Scientist: The target is a bacterial short chain dehydrogenase: MGKLTGKTALITGALQGIGEGIARTFARHGANLILLDISPEIEKLADELCGRGHRCTAVVADVRDPASVAAAIKRAKEKEGRIDILVNNAGVCRLGSFLDMSDDDRDFHIDINIKGVWNVTKAVLPEMIARKDGRIVMMSSVTGDMVADPGETAYALTKAAIVGLTKSLAVEYAQSGIRVNAICPGYVRTPMAESIAASRTRKIQSRC

The starting nanobody, numbered sequentially along its chain, is: EVQLVESGGGLVQAGGSLRLSCVASGIISSTSTMAWYRQPPGNERDWVATIYKKSTDYADSVKGRFTVSRDNAKNTLYLQMNSLEPEDTATYYCWDSYEVIWGQGTLVTVSS

Colleague: All structures and binding outcomes here are computed predictions, not measurements.

Scientist: What does Y52W+D57E do in the nanobody's CDR2?

Colleague: It is predicted to bind better and becomes the template. Trp52 keeps the tyrosine's packing against target Arg64, loses its hydrogen bond to that residue's backbone, and reaches target Asp111. The longer Glu57 trades a salt bridge with target Arg94 for packing against target Phe108. Broader packing may outweigh the lost polar contacts, though neither substitution can be credited alone.

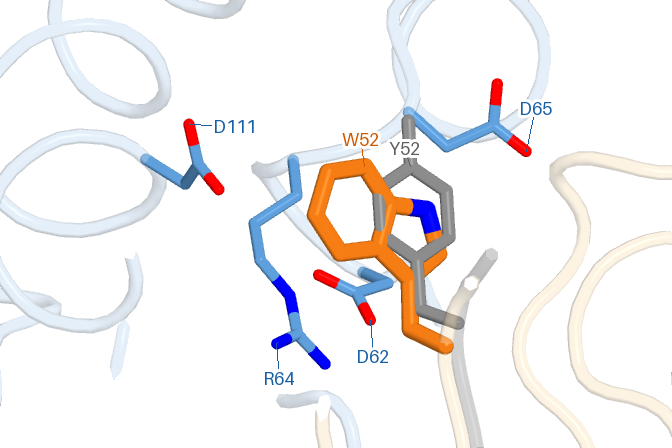
Y52W near target Arg64 and Asp111, with the old side chain gray, the new one orange and target residues blue. Only one of the repeated predictions is pictured each time, with dashes for its possible hydrogen bonds; the text goes by what most predictions agree on, which may be fewer bonds.

Scientist: And S97V+Y98L, in CDR3?

Colleague: That pair is computed to be strongly favorable and joins the template. Ser97 only grazes target Ile38, Val60 and Ser68, whereas Val97 settles against Ala61 on a target strand. Leu98 covers the target's helical Ala67 and Ser68, as tyrosine does. Compact nonpolar side chains plausibly suit these small residues, even though binder Trp95 loses contact with target Ile38.

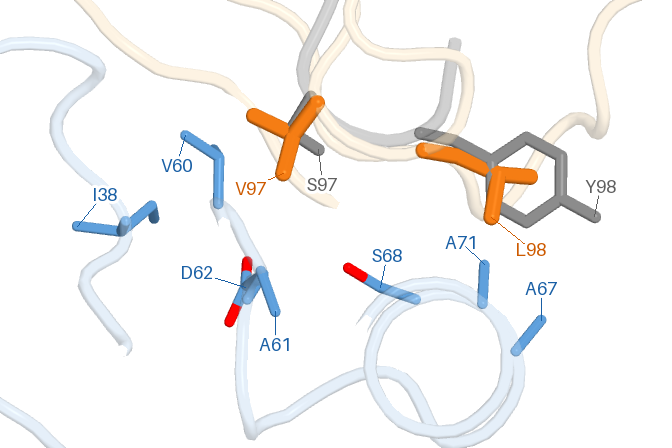
S97V+Y98L beside target Ala61, Ala67 and Ser68.

Scientist: How does T33Y fare in CDR1?

Colleague: It is predicted to bind far worse, so the template keeps Thr33, which rests against target Asp62 and hydrogen-bonds to it. The variant has no reliable pose, but tyrosine is probably too long to put its hydroxyl in the same place.

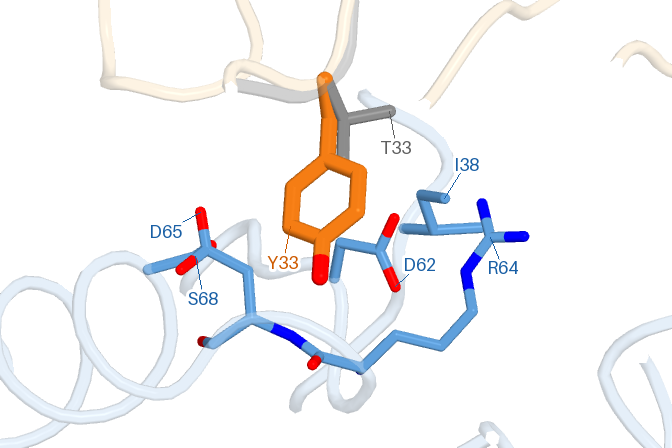
T33Y overlaid on the template's pose, near target Ile38 and Asp62.

Scientist: What about W52Y+V100Y, across CDR2 and CDR3?

Colleague: This round is computed to be unfavorable, and the template stands. Tyr52 regains the hydrogen bond to target Arg64's backbone and touches target Asp65 instead of Asp111. Where Val100 merely brushes target Arg75, Tyr100 lies against the target's Val60 and Arg75 and hydrogen-bonds to its Glu43. Binder Val97 also gains target Val60, while binder Leu98 loses target Ser68. The added contacts apparently fail to repay what is given up.

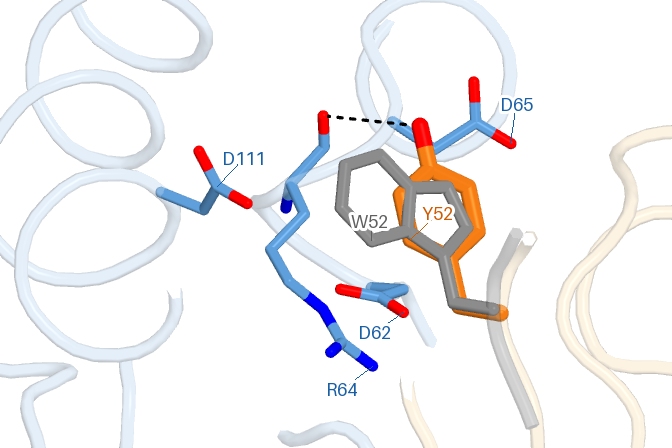
W52Y among target Arg64, Asp65 and Asp111.

Scientist: Suppose CDR1 and CDR2 change together, with S32N+S55H?

Colleague: Predicted binding is much worse, and both are dropped. In the template, Ser32 skims target Asp65 and Ser55 hydrogen-bonds to target Arg64. A bulky histidine might disrupt that bond, but the variant cannot be placed with confidence.

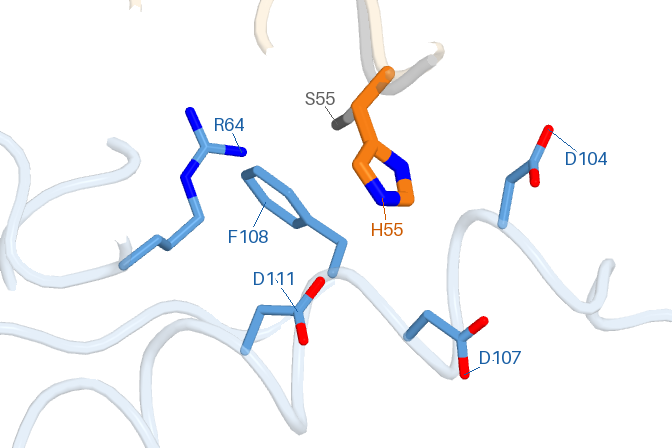
S55H overlaid on the template's pose, near target Arg64, Asp107 and Phe108.

Scientist: What comes of V97I+L98R in CDR3?

Colleague: It is predicted to bind worse and is not kept. Ile97 extends beyond target Ala61 to Val60 and Asp62, but Arg98 finds no lasting partner, giving up leucine's packing against target Ala67 and Ser68. A flexible, charged side chain seems a poor match for that small helical patch.

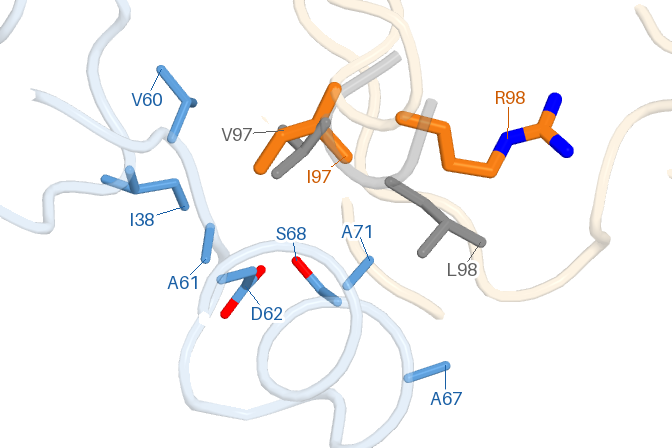
V97I+L98R with target Val60, Ala61, Asp62, Ala67 and Ser68.

Scientist: And K54Y+L98D, in CDR2 and CDR3?

Colleague: The computed effect is strongly unfavorable, leaving the template unchanged. Binder Lys54 has no persistent target contact, while Leu98 lies against target Ala67 and Ser68. Aspartate is costly to remove from water and may spoil that packing, though without a dependable pose, Tyr54 could also be responsible.

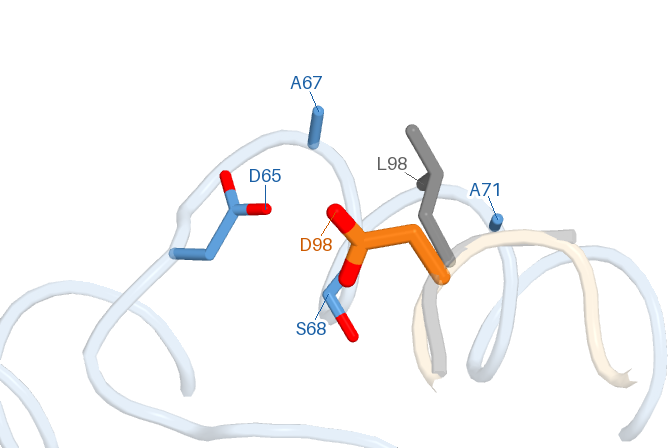
L98D overlaid on the template's pose, near target Asp65, Ala67 and Ser68.

Scientist: How about S55G+V100Y, in the same loops?

Colleague: That variant is predicted to bind far worse and is set aside. Glycine removes the hydroxyl that bonds to target Arg64 and may loosen CDR2, while tyrosine adds bulk near target Arg75. No clear pose emerges. Tyr100 does find a place when paired with W52Y, which casts suspicion on Gly55 without isolating it.

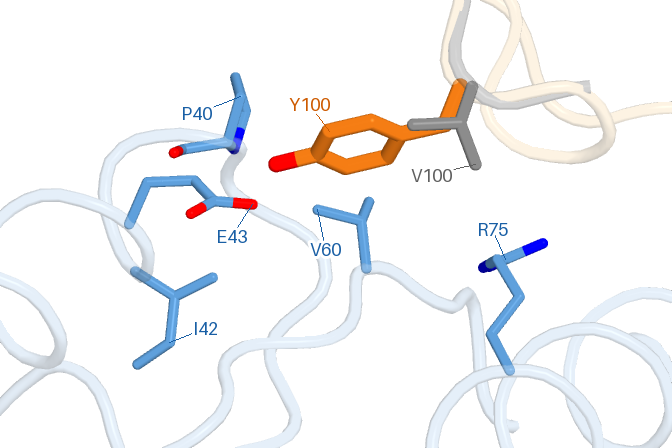
V100Y overlaid on the template's pose, near target Glu43, Val60 and Arg75.

Scientist: What does T50W do alone in CDR2?

Colleague: It is computed to be unfavorable, so Thr50 stays. Threonine lightly touches target Arg64, whereas tryptophan leans on target Ile38. That new contact does not explain the loss; perhaps the large ring crowds its neighbors.

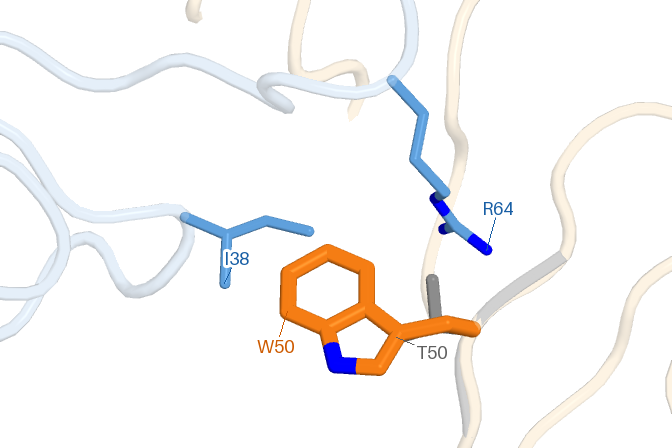
T50W with target Ile38 and Arg64.

Scientist: Staying in CDR2, what about W52Y+E57R?

Colleague: The pair is predicted to bind much worse and is discarded. Trp52 contacts target Arg64 and Asp111, and in the current template Glu57 forms a salt bridge with that arginine while touching target Phe108. The variant's pose is uncertain, but reversing the charge would likely turn attraction into repulsion, while the smaller ring may lose packing.

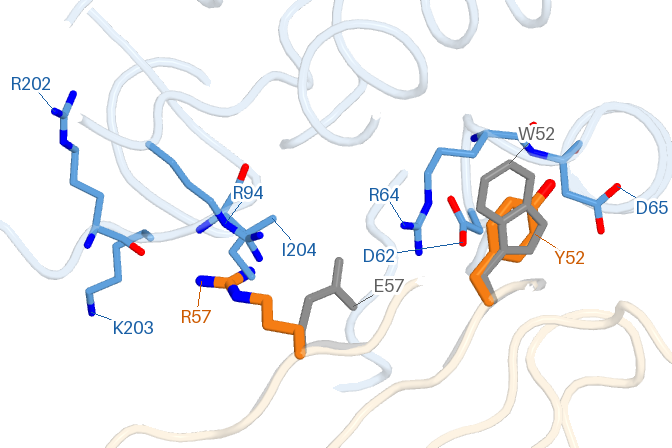
W52Y+E57R overlaid on the template's pose, near target Arg64, Asp65 and Arg94.

Scientist: How does M34R fare in CDR1?

Colleague: It is predicted to bind better and enters the template. Neither methionine nor arginine makes a sustained target contact here, so the contacts do not explain the gain.

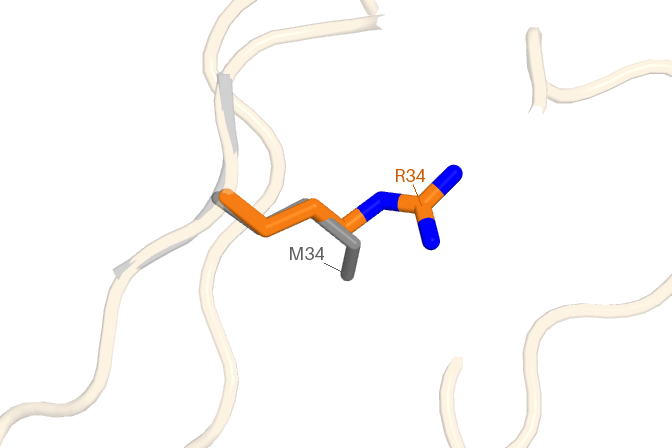
M34R, with no target residue close enough to be drawn.

Scientist: And S55D+L98W, across CDR2 and CDR3?

Colleague: This round is computed to be strongly unfavorable, and neither substitution is kept. Ser55 bonds to target Arg64, and Leu98 now rests on target Ala67 alone. Aspartate might seem a natural partner for arginine, yet the variant has no trustworthy pose. Nearby target acids could repel it, or tryptophan could be too large.

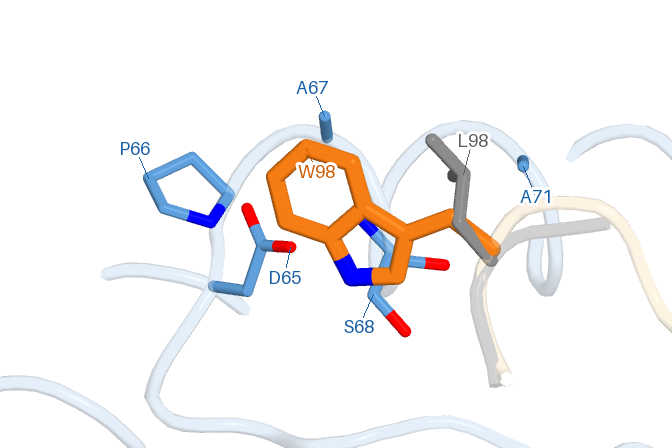
L98W overlaid on the template's pose, near target Pro66, Ala67 and Ser68.

Scientist: What happens with V97T+V100P in CDR3?

Colleague: Binding is predicted to be far worse, so the template holds. Thr97 contacts target Val60 instead of Ala61, and Pro100, like valine, only brushes target Arg75. Such modest shifts hardly explain so large a loss. A hydroxyl in a nonpolar spot, or proline's constraint on the backbone, may contribute.

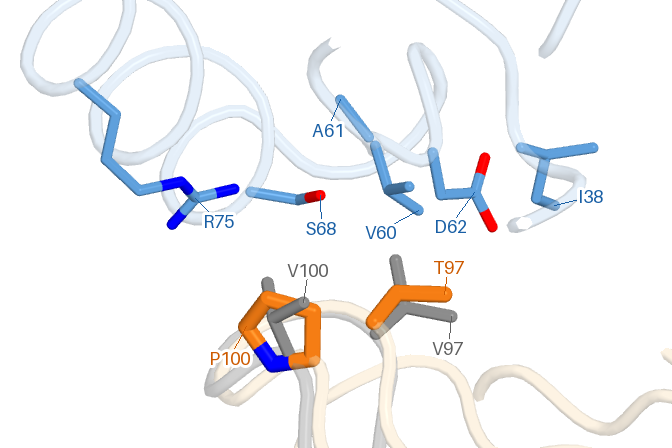
V97T+V100P near target Val60, Ala61 and Arg75.

Scientist: What about S55Y+L98T, in CDR2 and CDR3?

Colleague: It is computed to be highly unfavorable and is not carried forward. Tyr55 exchanges the hydrogen bond to target Arg64 for packing against target Asp104 and Asp107. Thr98 leaves target Ala67 for Ser68 and makes a backbone hydrogen bond with target Arg75. These new contacts seem poor replacements for serine's bond and leucine's nonpolar fit.

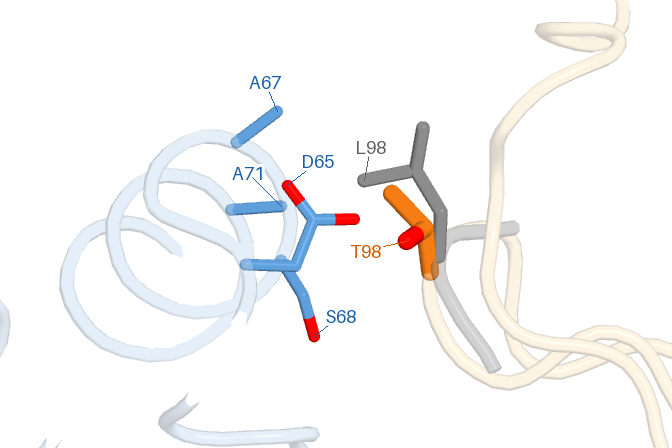
L98T beside target Ala67, Ser68 and Ala71.

Scientist: And T50A+S55A, within CDR2?

Colleague: It is predicted to bind worse, and the template stays. Ala50 loses threonine's faint contact with target Arg64, and Ala55 grazes that arginine without hydrogen-bonding to it. Since neither adds bulk, the missing serine hydroxyl is a plausible cause, though position 50 may share the blame.

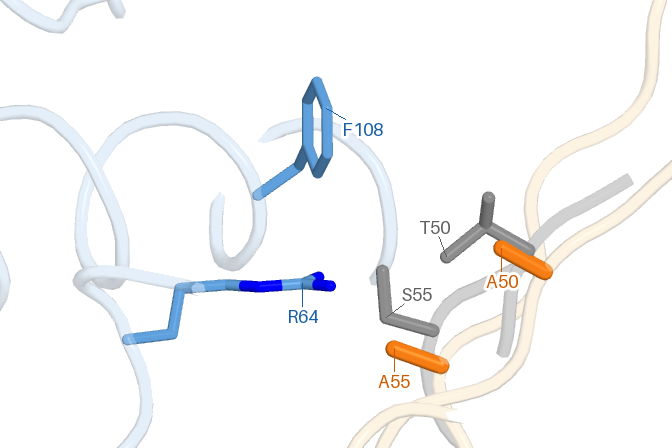
T50A+S55A with target Arg64 and Phe108.

Scientist: Which design comes out best overall?

Colleague: The one carrying Y52W+D57E+S97V+Y98L+M34R, which has a confidently modeled interface and is predicted to bind far better than the start: EVQLVESGGGLVQAGGSLRLSCVASGIISSTSTRAWYRQPPGNERDWVATIWKKSTEYADSVKGRFTVSRDNAKNTLYLQMNSLEPEDTATYYCWDVLEVIWGQGTLVTVSS

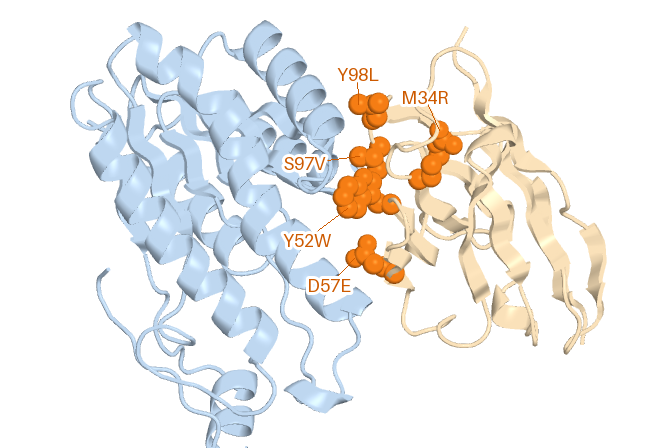
The whole final complex, with the target pale blue, the binder pale orange and side chains that differ from the start as orange spheres.

Scientist: So what does this target want from a binder?

Colleague: The predictions favor surrounding the target's loop residue Arg64 with a broad aromatic ring at binder position 52, a small hydroxyl at 55 and a long acidic side chain at 57, which also reaches target Phe108. They favor the compact Thr33 against target Asp62, and the aliphatic Val97 and Leu98 against target Ala61 and Ala67. Binder Arg34 is favored without an evident partner.

Other modeled contacts come from positions never varied. Binder Tyr37, Trp95 and Trp102 gather around target Pro40, with Trp95 also touching target Val60, and binder Glu44 forms a salt bridge with target Lys44.

The predictions disfavor tyrosine at binder position 33 and tryptophan at 50. On the evidence of paired substitutions only, they also disfavor replacing Ser55, a positive charge at 57, polar or oversized replacements for Val97 and Leu98, and tyrosine or proline at 100. Side chains matched in size and polarity appear to serve this site better than ones that simply touch more of it.